# A minibinder meets a zinc-ribbon protein

## The starting design and how it sits

Our starting design has 64 residues, arranged as a short strand and two helices. Its target is a zinc-ribbon domain-containing protein from Methanosphaera cuniculi.

Here is the target: MKCPKCQTENKENVTQCKKCGTKLIIESPKNKYYALGISIVLGFFTLCGAGQLYLNQFKRAAIEIIIGLVSYGLTLLGGYVSEIFNLLLVIWYIYTCYDTYKCAEAINEDKPLPKLLGTNIQ

And here is the starting binder: QKVKYADDDETYEEYLRRKKLQKELMKLVFLFGGIHGFFIILHDLHNGDEHGGFFARFFRVLFL

This is the structural model for those sequences.
């Protein structure tokens, strides 16, 4: 395949032009519904925001999953604490599913990712 | 098909590592999720009568 920047011929399986270093990867758009589906399914097992891994958003995924797991753990304490964190976990589940979908849209449109709880995550 | 220019800072080696990392993390997450989910189900079966279990409470709040 031909580098569009310097027109050097490269092997089809390379990701970088050997002459100018320009990446030559044909990136398919991420399927936003597939990302959302992963977050929905694994969110039932308290792995909230797991669809972010499909989107290559490893840091964001780790934050979302860790908060979900901590919230589940707190539901095991019983009493008033359990009820509060059960509510918070449901809210977090819905939020992270929405966040996964919006992140997929942002990636496909080459836009900055939305803020996570008002914080920019890279 | 569109050829998308990748970031000039990412080498081919970094690209391969990223692809491998994504694959391995997805495998680990599905494995952990399966084990963790199975544990939640077992816990609900043994302890669900007093408070309706985790999934009963989760769905109750979700569909309010």
């Amino acid at each position: 395949m031909k580098c569009p920047k310097c027109q050097t011929e490269n092997k089809e399986n390379v990701t970088q032009c050997k002459k100018c270093g320009t990446k030559l990867i044909i990136e398919s758009p991420k399927n936003k519904y597939y990302a959302l589906g992963i977050s929905i399914v694994l969110g039932f097992f308290t792995l909230c925001g797991a669809g972010q891994l499909y989107l290559n958003q490893f840091k964001r995924a780790a934050i979302e999953i860790i908060i979900g797991l901590v919230s589940y753990g707190l539901t095991l304490l019983g009493g008033y604490v359990s009820e509060i964190f059960n509510l918070l976990l449901v809210i977090w589940y819905i939020y992270t599913c929405y966040d996964t979908y919006k992140c997929a849209e942002a990636i496909n449109e080459d836009k900055p990712l939305p803020k996570l709880l008002g914080t920019n995550i890279q | 098909q569109k050829v998308k220019y990748a970031d000039d800072d990412e080498t081919y080696e970094e690209y391969l590592r990223r692809k491998k990392l994504q694959k391995e993390l997805m495998k680990l997450v599905f494995l952990f999720g399966g084990i963790h989910g199975f544990f939640i189900i077992l816990h609900d079966l043994h302890n669900g009568d007093e408070h309706g279990g985790f999934f009963a409470r989760f769905f109750r709040v979700l569909f309010l």

Every structure and outcome we discuss comes from computation, and none has been measured in an experiment.

The binder's strand lies near the target's N-terminal region, touching P4, T22 and I26. Its first helix crosses a largely hydrophobic face that includes target L53, F58 and Y72, and its second meets target F44, L89 and V90. At each step, a script makes one or more swaps in the best design so far, which we call the parent.

## The two helices

We begin with R to L at position 57, where the arginine hydrogen-bonds to target S82 and N86. Should this swap be made, recognition of the target is predicted to deteriorate, so we keep the parent. The variant cannot be placed with confidence. Leucine has no polar group to offer S82, which may be the trouble.

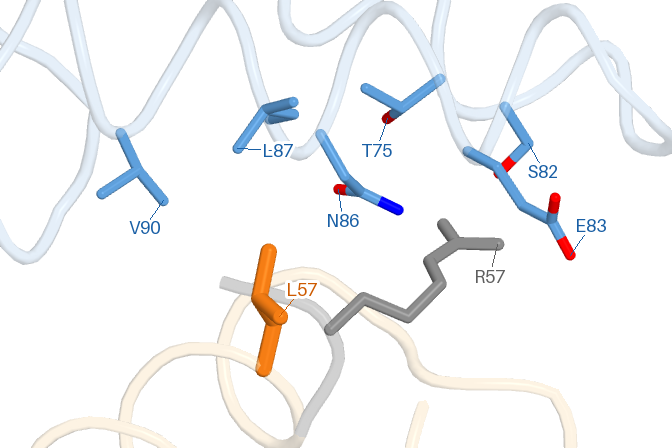
R to L at position 57 near target S82 and N86, with the old side chain in gray, the new one in orange and target residues in blue. In every panel, a dashed line is a polar contact in that particular model; the text goes by what most predictions agree on, which may be fewer bonds.

Next comes I to M at position 40, in the first helix, where isoleucine rests against target Y72. With this swap, the modelled association seems to improve, and we have a new parent. Methionine keeps Y72 and adds target F45 and T46, while binder H36 gains a hydrogen bond to the F45 backbone. A longer, unbranched side chain probably reaches farther across this patch.

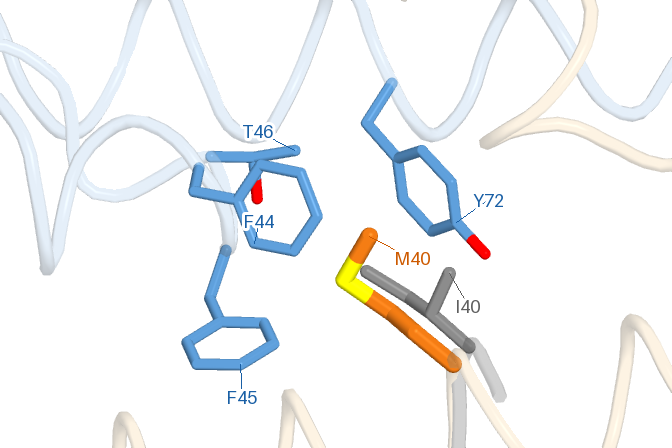
I to M at position 40, with target F45, T46 and Y72.

Now take F to W at both positions 32 and 59. The first phenylalanine touches target L47 and L69, the second target F44. On evaluation, this binder is predicted to bind far more weakly than the parent. No reliable pose emerges. The larger rings may crowd the interface, but we cannot tell which is responsible.

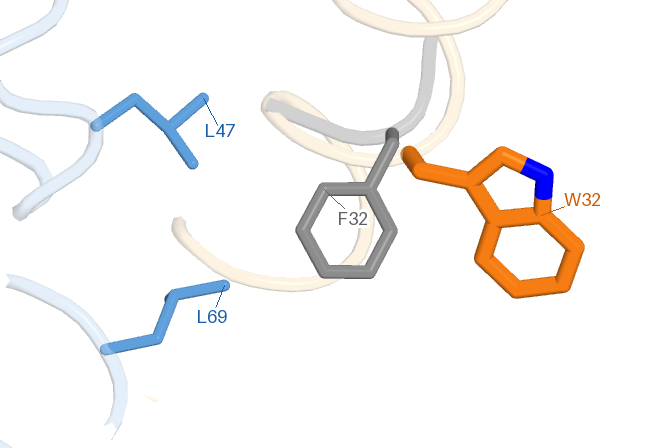
F to W at position 32, with target L47 and L69.

## The strand and the first helix

In the strand, we try K to R at position 2, whose lysine forms a salt bridge with target D110. This swap, placed in the parent, leaves predicted binding about where it was, and we do not carry it forward. The arginine misses D110 and only grazes target E27, S28 and P29. The bridge seems to matter little in this parent.

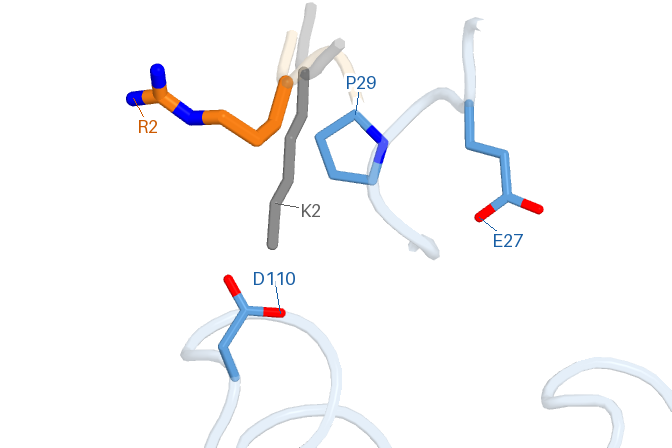
K to R at position 2, with target E27, P29 and D110.

This step combines Y to A at position 5, G to A at position 37 and M to I at position 40. The tyrosine touches target P4 and L24 and bonds to the backbone of target K2. The glycine just brushes target F45, and the methionine spans F45, T46 and Y72. Under these swaps, predicted affinity goes down, and the pose becomes uncertain. Giving up methionine is a likely contributor, though the other swaps may share the cost.

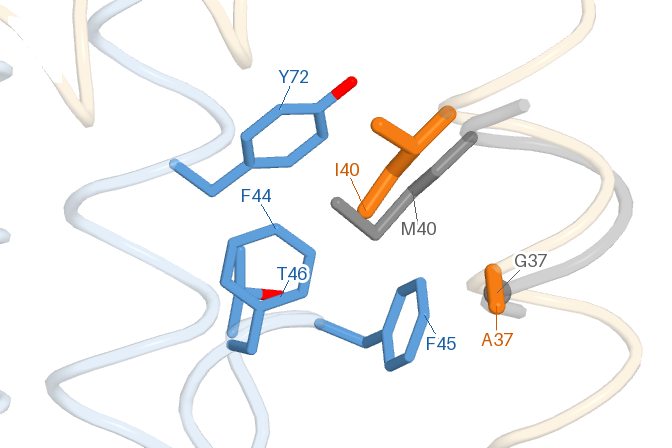
M to I at position 40 and G to A at position 37, with target F44, F45, T46 and Y72.

Consider V to Y at position 3, H to V at position 36 and H to F at position 43. V3 touches target M1, and H43 skims target L76. H36 hydrogen-bonds to target T46 and the F45 backbone, and leans on L69 and Y72. Looking at this trio, the computed verdict is strongly unfavorable. We have no trustworthy pose to inspect, but valine cannot make the histidine's side-chain hydrogen bonds, so position 36 is a reasonable suspect.

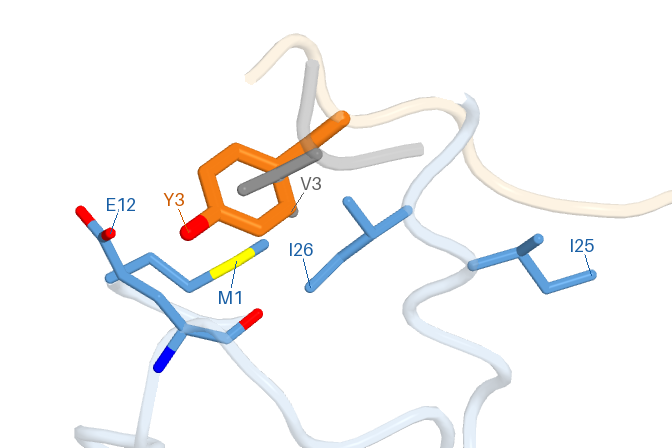
V to Y at position 3, with target M1, E12, I25 and I26.

## The two ends of the interface

We pair K to R at position 4 with V to T at position 61. The lysine's backbone bonds to that of target I25, and the valine sits against target L87 and V90. Should both swaps be made, recognition is predicted to improve greatly, so this becomes the parent.

Arginine keeps the backbone bond, lies along I25 and forms a salt bridge with target E27. Nearby, binder A6 now pairs its backbone with target K23. Threonine, shaped much like valine, keeps both hydrophobic neighbors and adds a hydrogen bond to target N86. Each swap adds a polar partner, and either could account for the gain.

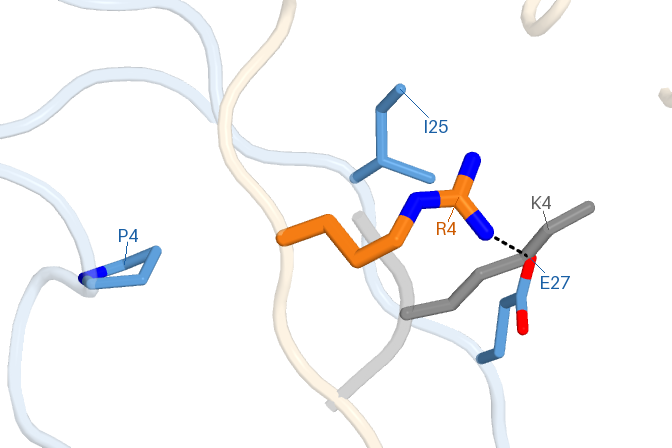
K to R at position 4, with target P4, I25 and E27, and the old binder laid onto the new pose.

In the second helix, we make F to A at position 54 and R to M at position 57. The ring contacts target Y72 and L89, and the arginine hydrogen-bonds to target S82. With these swaps, the modelled association seems to deteriorate sharply. Alanine keeps only Y72, and methionine makes just a glancing contact with target N86. Lost hydrophobic surface and lost hydrogen bonds may both contribute.

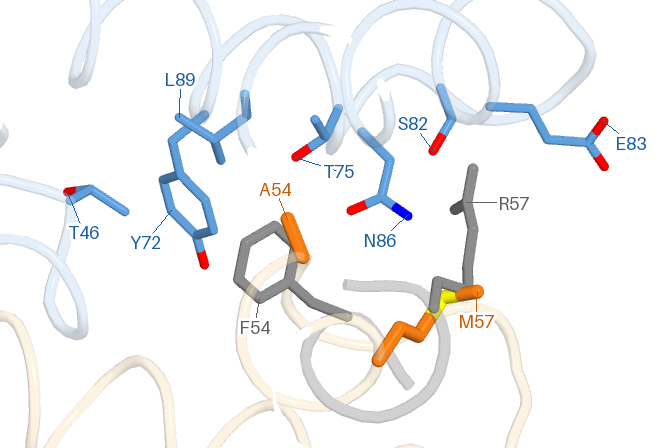
F to A at position 54 and R to M at position 57, with target Y72, S82, N86 and L89.

Next we have R to K at position 4 and M to I at position 40. The arginine engages target I25 and E27, and the methionine target F45, T46 and Y72. Once evaluated, this binder is expected to bind much more weakly than the parent. Lysine retains only the backbone bond, and isoleucine only Y72. That fits a benefit from longer side chains at both sites, without separating their shares.

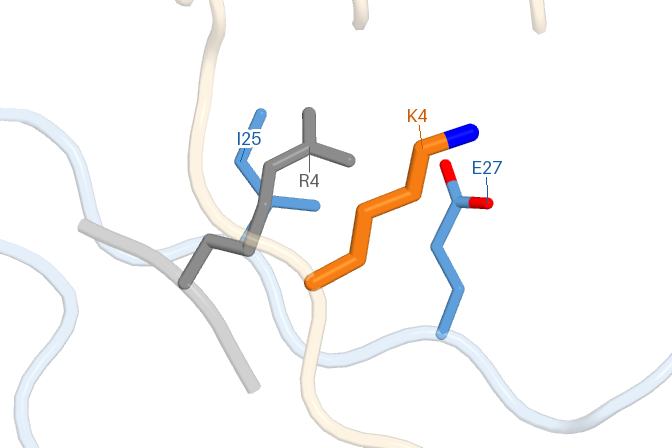
R to K at position 4, with target I25 and E27, and the old binder laid onto the new pose.

Here D to E at position 9, a residue that only brushes target K23, accompanies M to I at position 40, over target F45, T46 and Y72. Placed in the parent, the pair shifts predicted binding very unfavorably. Glutamate finds no lasting partner, and isoleucine again loses F45 and T46. Since we have seen position 40 matter on its own, it is the likelier cause.

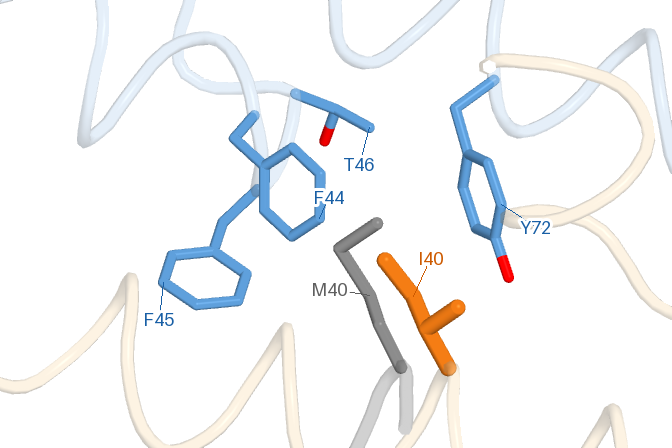
M to I at position 40, with target F44, F45, T46 and Y72.

## Along the strand and into the helices

We return to K to R at position 2. In the current parent, this lysine both bridges to target D110 and pairs its backbone with target E27. Under the swap, predicted affinity goes down steeply. Arginine makes neither interaction, and binder R4 loses its side-chain contact with target I25. The same swap was neutral earlier, so the cost probably depends on how the strand now sits.

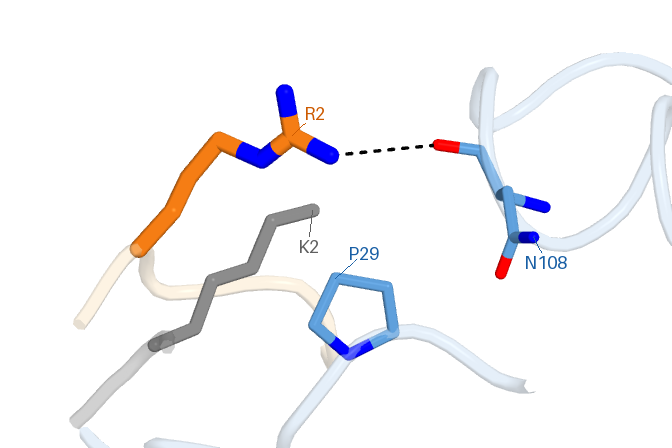
K to R at position 2, with target P29 and N108, and the old binder laid onto the new pose.

Now try Y to L at position 12 and V to F at position 29. The tyrosine touches target K23 and I25, and the valine target L53. Looking at these swaps, the computed verdict is unfavorable. Phenylalanine does add target L42, L47 and I65, but leucine loses I25, and binder A6 loses its backbone pairing with K23. Extra hydrophobic contact may not make up for a loosened strand.

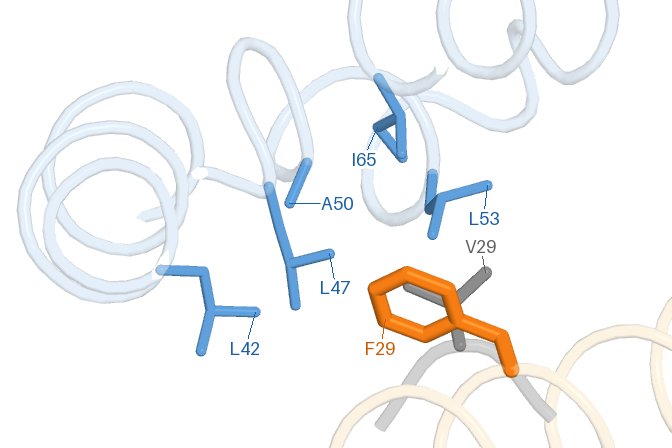
V to F at position 29, with target L42, L47, L53 and I65.

This step brings A to R at position 6 and R to K at position 57. A6 pairs with the backbone of target K23, and R57 bonds to target S82. Should these swaps be made, recognition is predicted to deteriorate badly. The new arginine reaches target I25 and E27, but the backbone pairing at binder positions 2, 4 and 6 disappears. Lysine loses S82 despite keeping the charge. A displaced strand and the missing hydrogen bonds are both plausible causes.

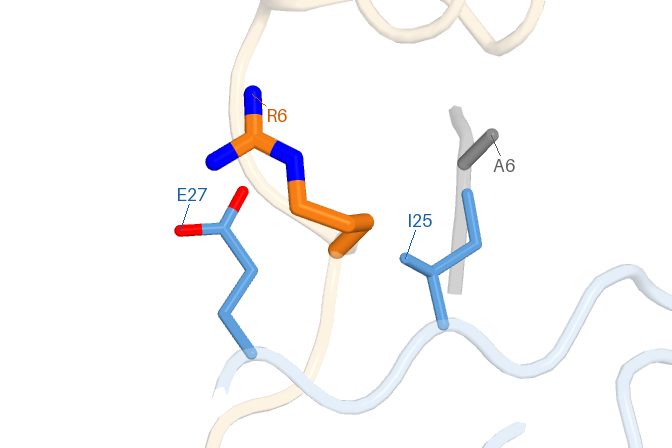
A to R at position 6, with target I25 and E27, and the old binder laid onto the new pose.

In the first helix, we make Y to H at position 15 and Q to E at position 22. The tyrosine touches target I25 and bonds to the I26 backbone. The glutamine bonds to target N56 and the backbones of L53 and Y54, and touches target F58. With this pair, the modelled association seems to hold, and the parent stays. Histidine keeps I25, and glutamate keeps N56 and gains a salt bridge to target K30. That bridge perhaps offsets the bonds lost to the target's backbone.

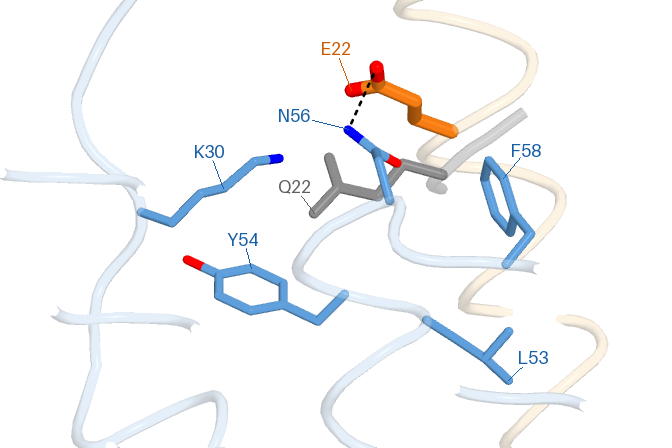
Q to E at position 22, with target K30, L53, Y54, N56 and F58.

Take Y to A at position 5, G to A at position 48 and F to L at position 59. The tyrosine touches target P4, K5 and T22, the loop glycine has no regular partner, and the phenylalanine meets target F44. On evaluation, this binder is predicted to bind more strongly than the parent, and replaces it.

A5 only skims the target, A48 stays clear, and L59 keeps F44. Elsewhere, binder L25, M26 and F58 pick up target L53, Y54 and F44, respectively. The helices may settle better, but the contacts single out no swap. Alanine at position 5 also appeared in an earlier setback, so we cannot assume it helps alone.

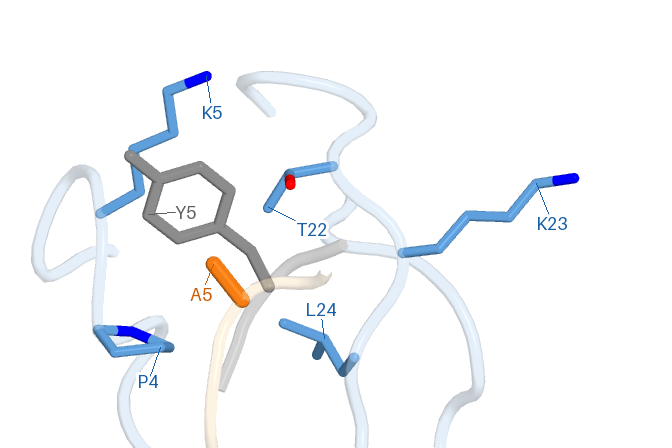
Y to A at position 5, with target P4, K5, T22, K23 and L24.

Next are V to R at position 3, A to L at position 6 and T to S at position 11. V3 nestles against target M1, P4 and L24. A6 contacts target K23 and I25, and T11 grazes I25. Placed in the parent, these swaps shift predicted binding strongly for the worse. Leucine preserves alanine's contacts and serine loses a marginal one, while arginine keeps only M1. A long, charged side chain probably suits that hydrophobic spot poorly.

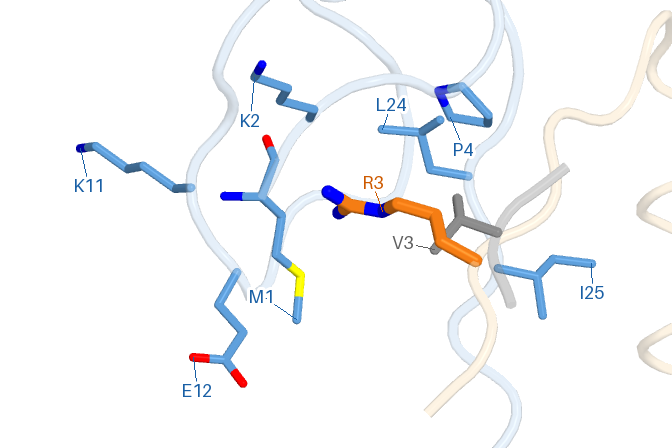
V to R at position 3, with target M1, P4 and L24.

We turn to R to H at position 4, Q to L at position 22 and F to H at position 54. R4 engages target I25 and E27, Q22 touches target N56 and F58, and F54 lies against target T46, Y72 and L89. Under these swaps, predicted affinity falls a long way. H4 loses the salt bridge, and L22 loses N56. H54 bonds to the backbone of target F44 but gives up T46 and L89. Any of these losses could contribute.

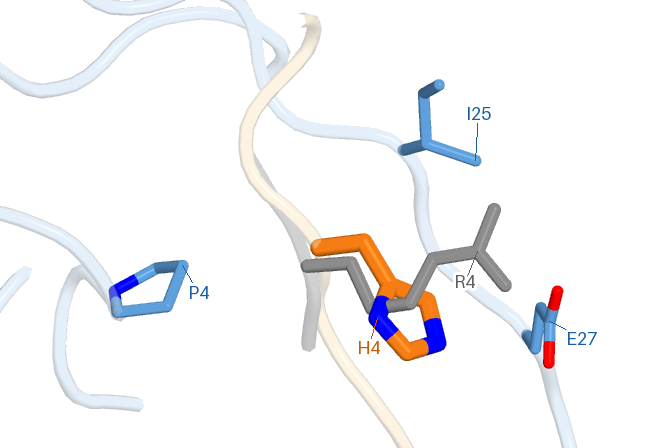
R to H at position 4, with target P4, I25 and E27.

## What this target wants

The best design overall carries R4, A5, M40, A48, L59 and T61. It has a confidently modelled interface and is predicted to bind far better than the start.

Its sequence is: QKVRAADDDETYEEYLRRKKLQKELMKLVFLFGGIHGFFMILHDLHNADEHGGFFARFLRTLFL

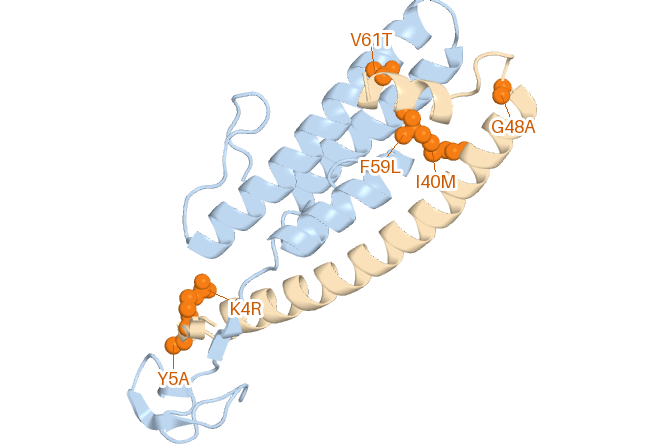
The whole final complex, with the target in pale blue, the binder in pale orange and side chains that differ from the start as orange spheres.

The predictions favor a strand whose positions 2, 4 and 6 pair with the backbones of target E27, I25 and K23. They favor lysine at 2 for target D110, a compact hydrophobic residue at 3, arginine at 4 for target E27 and alanine at 6.

Along the first helix, they favor hydrophobic side chains at 25, 26, 29 and 32, and histidine at 36 for target F45 and T46. Methionine at 40, reaching F45, T46 and Y72, is the one gain shown in isolation.

In the second helix, the favored design has phenylalanine at 54 and 58, leucine at 59 and 62, and threonine at 61 for target N86. Arginine at 57 seems worth keeping, since every variant replacing it fares worse, although it shows no clear contact in the final model.

The predictions discourage isoleucine at 40, tryptophan at both 32 and 59, and changes that unpair the strand. They also warn against treating lysine and arginine as interchangeable. Much of this evidence comes from combined swaps, so most preferences at single positions remain inferences.